# Reading a nanobody interface, one variant at a time

The target is a regulatory protein from Enterobacterales, or possibly one domain of it: MSNFSSILRDVGFINVAAATKRTVRQIYKWEKNNTLPRSDFTGETRFALSIARASCGKYSEDEVLQSAMLGRTIQKEL

The starting binder is a 124-residue nanobody: QVQLQESGGGLVQPGGSLRLSCAASGFTFSTYNMSWVRQAPEKGLEWVSTILARRGGPYYKDSVKGRFTVSRDNAKNTLYLQMNSLKPEDAAQYYCARESESYDDSGYLLLDLRGQGTQVTVSS

Here is the predicted structure of the unmutated complex.
């Protein structure tokens, strides 16, 4: 399964930025972090759905969220 | 007081099943994303599964996908992990954990509360 950063590159930063109504700088930040903002995991935003739609059927919303969830790192200092 | 308390661990044979429970108290359980993490001896914490407060998922570590099912009952303030087809590599102390209400855009899975854990042992 492709990691989240690879999905962003595959869909294309300009296309993701347009679909999510975010700047390309923001998309680069997501790619660098290999995940989405917490708001997508709380349901306050649906960037994963927008990315899935921009992929023209290549990825589902759940596939995008799964890849982003795998990119989240447990903070060891808990 | 705010706490999580895990239960349901034990000794099983390879291929067996266990159902873990996690009782939450002292906070609004239904609004938090919840995770199961585990720790084997001399290893760090390993993420197992996350269930969101809202739609989407649940999500699983690849090695447990298809074998484990996380669920929640918000009316009972309880998180569950159904573990099927257990393997020796699943043996660990299992913790339920609450995801912090993040205040930055770091992307880390920030866990601000966990219980004492429950031990899962798989005989070999």
């Amino acid at each position: 399964m492709s990691n989240f950063s690879s999905i962003l590159r595959d869909v294309g930063f300009i296309n993701v930025a347009a679909a999510t109504k975010r700047t390309v700088r923001q998309i680069y930040k997501w790619e660098k972090n290999n995940t989405l903002p917490r708001s997508d995991f709380t349901g306050e935003t649906r960037f994963a759905l927008s990315i899935a739609r921009a992929s023209c059927g290549k990825y589902s919303e759940d596939e995008v969220l799964q890849s982003a969830m795998l990119g989240r790192t447990i903070q060891k200092e808990l | 007081q705010v706490q999580l308390q895990e239960s349901g661990g034990g000794l099983v044979q390879p291929g067996g099943s266990l159902r873990l429970s996690c009782a939450a108290s002292g906070f609004t359980f239904s609004t938090y994303n919840m995770s199961w993490v585990r720790q084997a001896p001399e290893k760090g914490l390993e993420w197992v599964s996350t269930i969101l407060a809202r739609r989407g998922g649940p999500y699983y570590k690849d090695s447990v996908k298809g074998r484990f099912t996380v669920s929640r009952d918000n009316a009972k303030n309880t998180l569950y992990l159904q573990m099927n087809s257990l393997k020796p590599e699943d043996a660990a102390q299992y913790y339920c954990a609450r995801e912090s209400e993040s205040y930055d855009d770091s992307g880390y899975l920030l866990l601000d509360l966990r219980g004492q854990g429950t031990q899962v042992t798989v005989s070999s």

Residues are numbered sequentially along each chain, not by an antibody scheme. The binder's framework and CDR2 cover a largely hydrophobic patch that includes target Phe41, Leu65, Met69 and Leu70. CDR3 meets target Lys29, Arg38 and Arg72, and runs alongside target Thr73 to Gln75.

Every structure and outcome here is a computed prediction, with no binding measurements behind it. Each variant mutates the parent, meaning the best binder so far.

## Alanine in place of Tyr59, isoleucine in place of Leu110

Problem: Binder Tyr59 rests against target Leu65, Gln66 and Met69, and binder Leu110 against target Gln75. Is this variant predicted to be affinity-enhancing, affinity-reducing or neutral?

Solution: Affinity-reducing, in the prediction, so the parent stays. No reliable bound arrangement emerges. Losing the aromatic ring may uncover the hydrophobic patch, but the mutations cannot be judged separately.

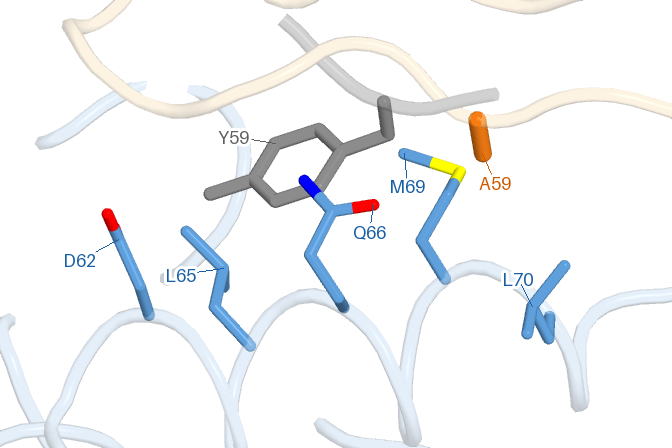
Alanine in place of Tyr59, with the old side chain gray, the new one orange, and target residues including Leu65, Gln66 and Met69 blue. Here and below, any dashes link polar atoms that lie close in one sampled model; the text goes by what most predictions agree on, which may be fewer bonds.

## Lysine in place of Arg54

Problem: In CDR2, Arg54 touches target Thr42 and Gly43 and hydrogen-bonds to the Thr42 backbone. Would dropping this variant mean missing a better binder?

Solution: No, predicted binding is about the same, and the parent stays. Lysine only grazes target Thr42, suggesting that arginine's hydrogen bond contributes little.

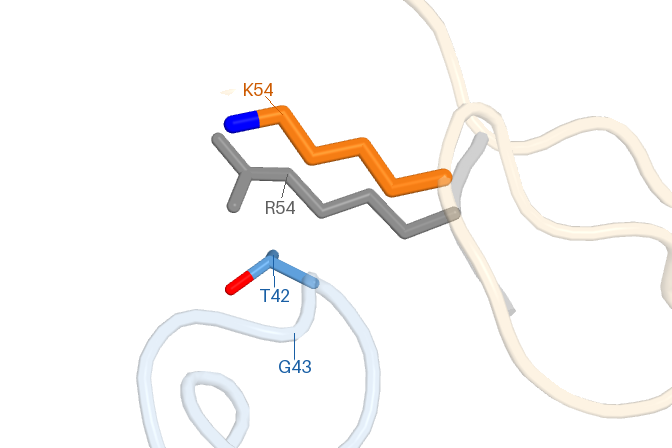
Lysine in place of Arg54, beside target Thr42 and Gly43.

## Isoleucine in place of Ser102, threonine in place of Leu109

Problem: In CDR3, Ser102 brushes target Arg38, while Leu109 lies against target Arg72 and Ile74 and pairs its backbone with target Thr73 and Gln75. Do these mutations make the association less stable?

Solution: Yes, it is predicted to be less stable, and neither is kept. The binder's placement becomes uncertain. Short, polar threonine may replace leucine poorly, though the isoleucine could also contribute.

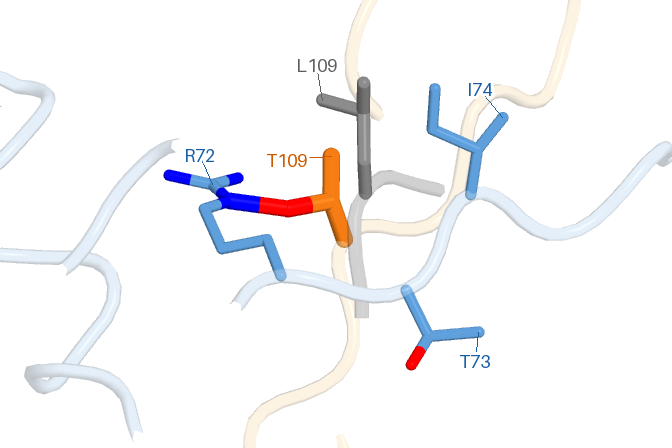
Threonine in place of Leu109, beside target Arg72, Thr73 and Ile74.

## Tryptophan in place of Arg55

Problem: In CDR2, Arg55 lies against target Arg46, another positive charge. How does tryptophan alter recognition?

Solution: Predicted recognition is essentially unchanged, so the parent stays. Tryptophan touches target Arg46 and Glu61. Binder Arg54 moves its hydrogen bond from the backbone of target Thr42 to that of Asp40, and binder Asp105 loses its salt bridge to target Lys29. That loss may offset any relief of repulsion.

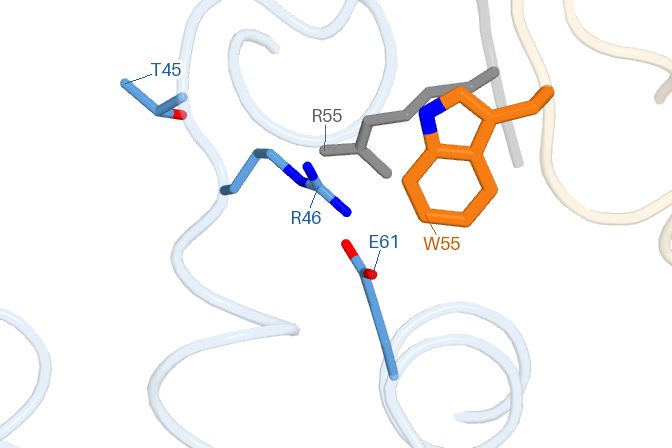
Tryptophan in place of Arg55, beside target Thr45, Arg46 and Glu61.

## Arginine in place of Glu99

Problem: In CDR3, Glu99 forms salt bridges with target Arg38 and Arg72. Does the variant bind more tightly than the parent?

Solution: No, it is expected to bind less tightly and is set aside. No convincing complex forms, probably because a positive side chain now faces the target's arginines.

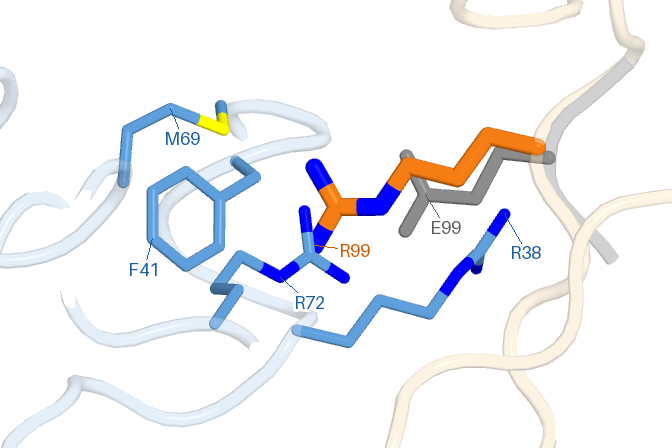
Arginine in place of Glu99, laid onto the parent's pose near target Arg38 and Arg72.

## Tyrosine in place of Leu109

Problem: Binder Leu109 nestles against target Arg72 and Ile74, where the two backbones pair. Is tyrosine harmful or helpful?

Solution: Harmful, the prediction suggests, so leucine stays. The binder finds no dependable position. A bulky ring may not fit where the chains run so close.

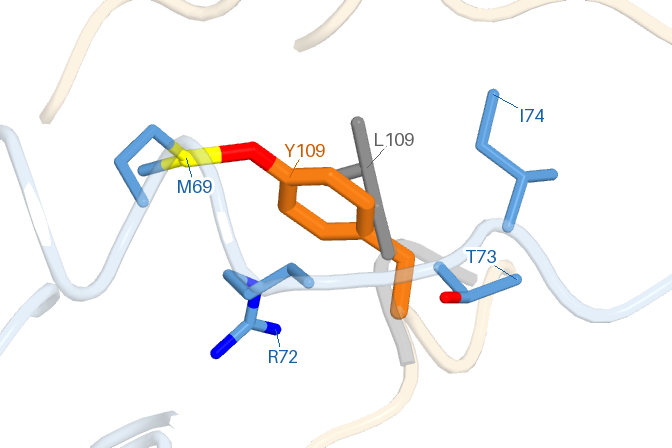
Tyrosine in place of Leu109, near target Met69, Arg72 and Ile74.

## Aspartate in place of Tyr103, lysine in place of Tyr108

Problem: In CDR3, Tyr103 has no consistent target contact, and Tyr108 leans on target Thr73. Classify the variant's predicted effect on affinity as enhancing, reducing or neutral.

Solution: Enhancing, as computed, and this variant becomes the parent. Binder Lys108 touches target Gln75, and the backbones of binder Gly107 and Lys108 hydrogen-bond to target Arg72. Binder Arg54 loses its bond to target Thr42. The loop seems better seated, though this comparison cannot credit either mutation alone.

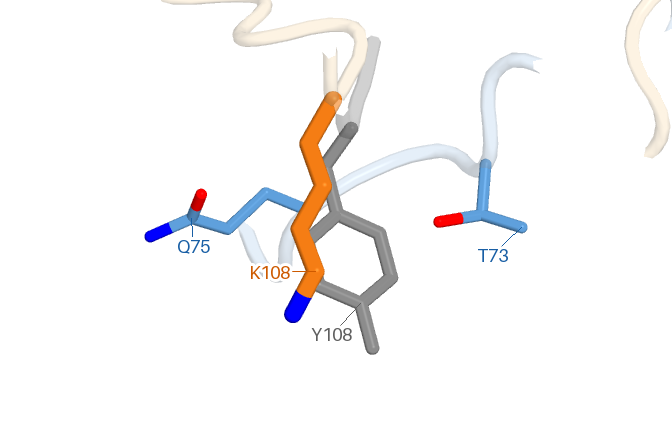
Lysine in place of Tyr108, beside target Thr73 and Gln75.

## Histidine in place of Gly57

Problem: In CDR2, Gly57 only skims target Asp62. Would leaving this variant out mean overlooking a better binder?

Solution: No, drop it; predicted binding declines. Histidine makes similarly faint contact with target Asp62, so the contacts do not explain the decline.

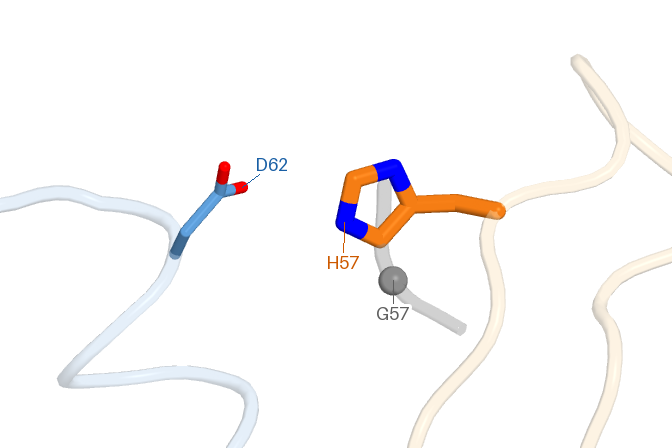
Histidine in place of Gly57, near target Asp62.

## Threonine in place of Glu99

Problem: In the current parent, binder Glu99 forms a salt bridge with target Arg72. Does threonine destabilise the association?

Solution: Yes, the modelled association is far less stable, and glutamate stays. No trustworthy pose remains. Since neutral and positive replacements both fare worse, the negative charge itself probably matters.

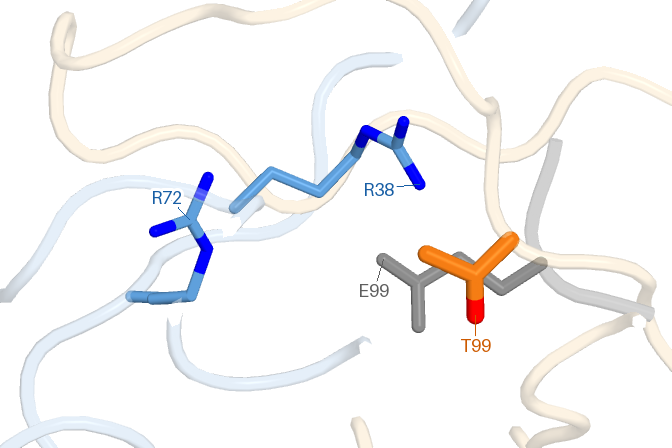
Threonine in place of Glu99, near target Arg38 and Arg72.

## Valine in place of Asp112

Problem: Late in CDR3, Asp112 makes no lasting contact with the target. How does valine alter recognition?

Solution: Predicted recognition improves greatly, giving a new parent. Valine packs against target Glu77, which also gains hydrogen bonds from binder Ser100 and Ser102. Binder Asp103 now touches target Arg38, while binder Tyr60 loses its backbone bond to target Gln66. Removing a negative charge plausibly lets the target's glutamate approach.

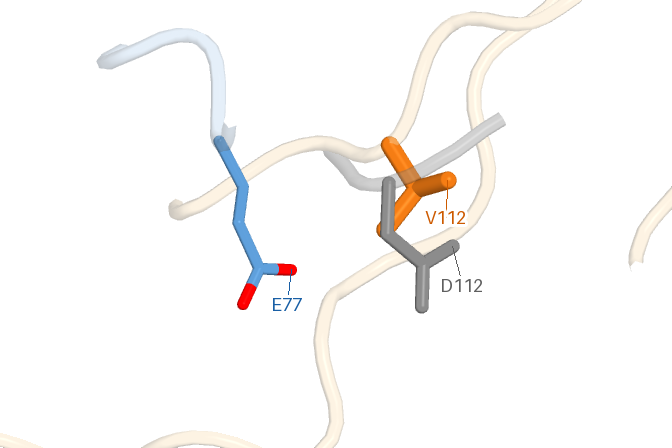
Valine in place of Asp112, beside target Glu77.

## Phenylalanine in place of Ser100

Problem: In CDR3, Ser100 hydrogen-bonds to target Glu77 and, through its backbone, to target Arg38. Does the variant bind more tightly than the parent?

Solution: No, far less tightly in the prediction, so serine stays. Phenylalanine scarcely reaches either partner. Binder Ser102 also loses its bond to target Glu77, and binder Asp103 its contact with target Arg38. The ring probably crowds this polar junction.

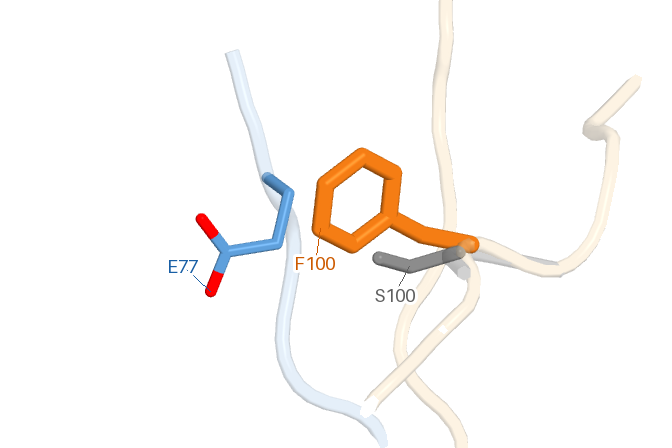
Phenylalanine in place of Ser100, near target Glu77.

## Tyrosine in place of Lys108

Problem: Binder Lys108 now hydrogen-bonds to target Gln75 and, through its backbone, to target Arg72. Is restoring tyrosine harmful or helpful?

Solution: Very harmful, by prediction, so lysine stays. Tyrosine lies against target Thr73 and Gln75, and the loop's hydrogen bonds rearrange. Some are gained, but binder positions 107 and 108 lose theirs to target Arg72. This suggests that lysine contributed to the earlier paired improvement.

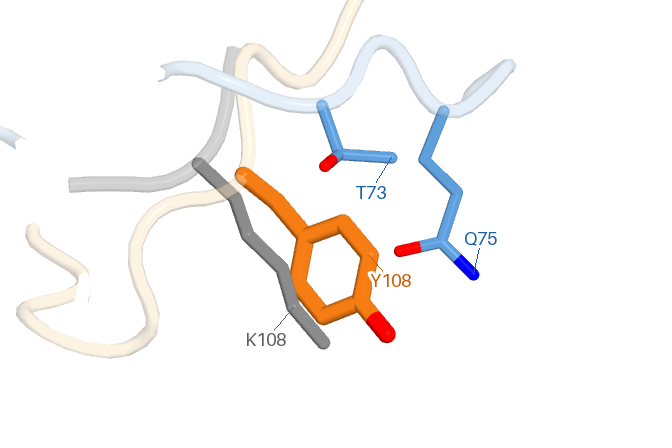
Tyrosine in place of Lys108, beside target Thr73 and Gln75.

## Tyrosine in place of Ser102

Problem: Binder Ser102 hydrogen-bonds to target Glu77. Would you expect this variant to enhance affinity, reduce it or be neutral?

Solution: Predicted affinity is enhanced, and the variant becomes the parent. Tyrosine gives up the hydrogen bond and merely brushes target Arg38, so the contacts leave the gain unexplained.

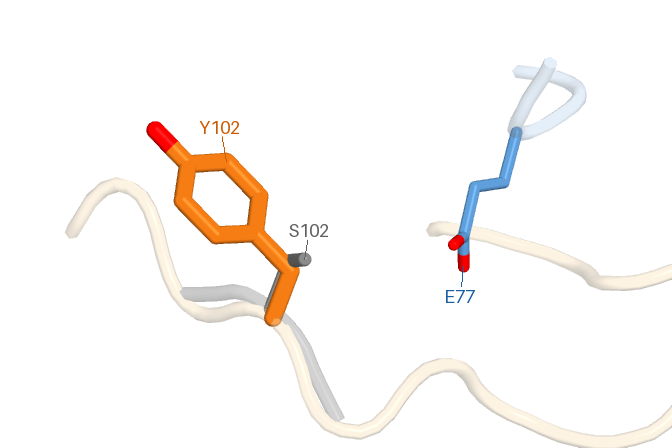
Tyrosine in place of Ser102, near target Glu77.

## Glutamine in place of Ser106, histidine in place of Leu111

Problem: In CDR3, the Ser106 backbone hydrogen-bonds to target Asn33. Binder Leu111 covers target Ile74 and pairs its backbone with target Gln75 and Glu77. Would dropping this variant cost us a better binder?

Solution: No, drop it; predicted binding declines sharply. The complex is no longer well defined. Polar histidine may suit target Ile74 poorly, but the glutamine could share responsibility.

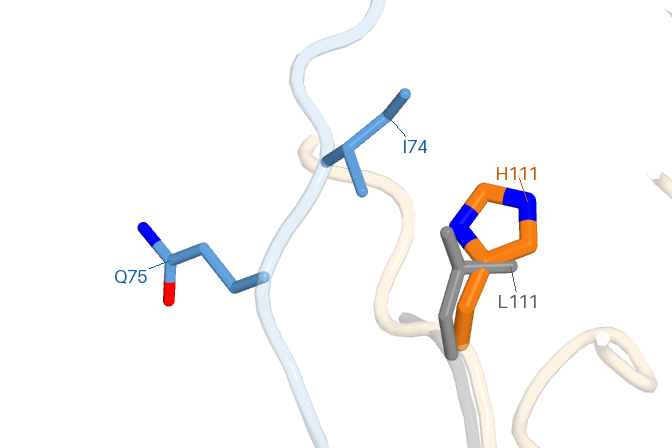
Histidine in place of Leu111, beside target Ile74 and Gln75.

## Threonine in place of both Asp103 and Asp105

Problem: Binder Asp103 touches target Arg38, while binder Asp105 holds target Lys29 through a salt bridge and a backbone hydrogen bond. Do the threonines make the association less stable?

Solution: Yes, much less stable as modelled, so both aspartates stay. Binder Thr103 hardly meets target Arg38, and binder Thr105 has no steady partner. Binder Tyr60 regains its bond to target Gln66, but binder Lys108 loses its bond to target Gln75. Removing negative charge beside a basic surface is the likely cause, with each mutation's share unknown.

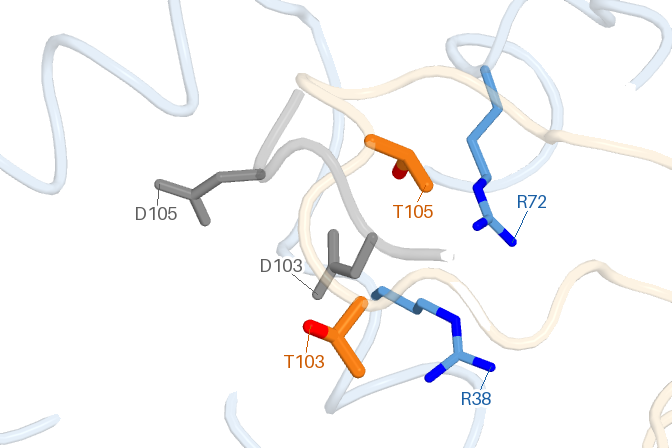
Threonine in place of Asp103 and Asp105, with the parent laid onto the new pose near target Arg38 and Arg72.

## Asparagine in place of Leu111

Problem: Binder Leu111 sits on target Ile74, with backbone bonds to target Gln75 and Glu77. How does asparagine alter recognition?

Solution: Predicted recognition worsens greatly, and the parent stays. The binder cannot be placed with confidence. Asparagine is near leucine in size but polar, which points to a need for hydrophobic contact here.

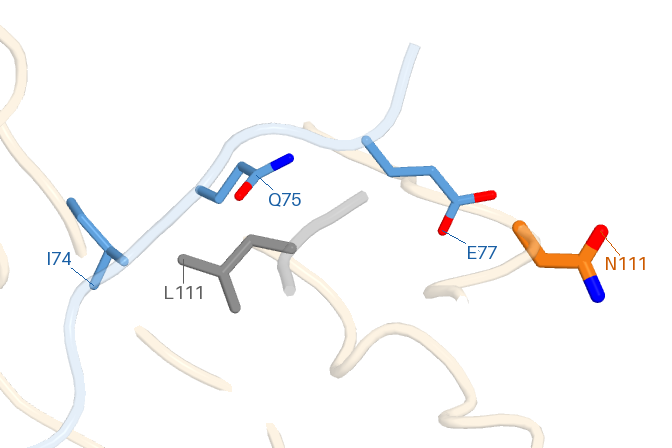
Asparagine in place of Leu111, laid onto the parent's pose beside target Ile74, Gln75 and Glu77.

## What this target wants from a binder

The best design carries tyrosine in place of Ser102, aspartate in place of Tyr103, lysine in place of Tyr108 and valine in place of Asp112. It ranks far above the start, with a confidently predicted interface.

Its sequence is: QVQLQESGGGLVQPGGSLRLSCAASGFTFSTYNMSWVRQAPEKGLEWVSTILARRGGPYYKDSVKGRFTVSRDNAKNTLYLQMNSLKPEDAAQYYCARESEYDDDSGKLLLVLRGQGTQVTVSS

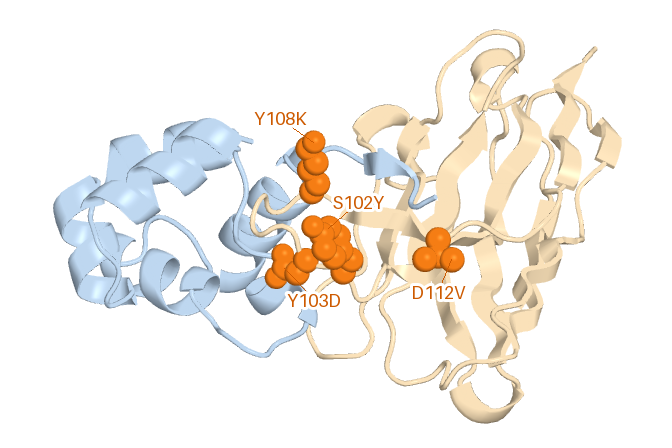
The whole final complex, with the target pale blue, the binder pale orange and side chains that differ from the start as orange spheres.

The predictions favor a CDR3 that brings acidic side chains to target Lys29, Arg38 and Arg72. Binder Glu99 is the clearest case, with Asp103 and Asp105 supported as a pair. They also favor leucines at binder positions 109 and 111, covering target Ile74 where the backbones pair, and lysine at 108.

Near target Glu77, they favor small, polar serine at binder position 100 and uncharged valine at 112. Binder Tyr102 and Gly57 are preferred for unclear reasons. Binder Trp47 and Tyr59 cover the patch around target Met69, though neither is tested alone, while positions 54 and 55 tolerate the replacements tried.

The changes to avoid are removing the acids that face the target's basic residues, placing an acid at binder position 112, crowding position 100, and making either of those leucines polar or bulky.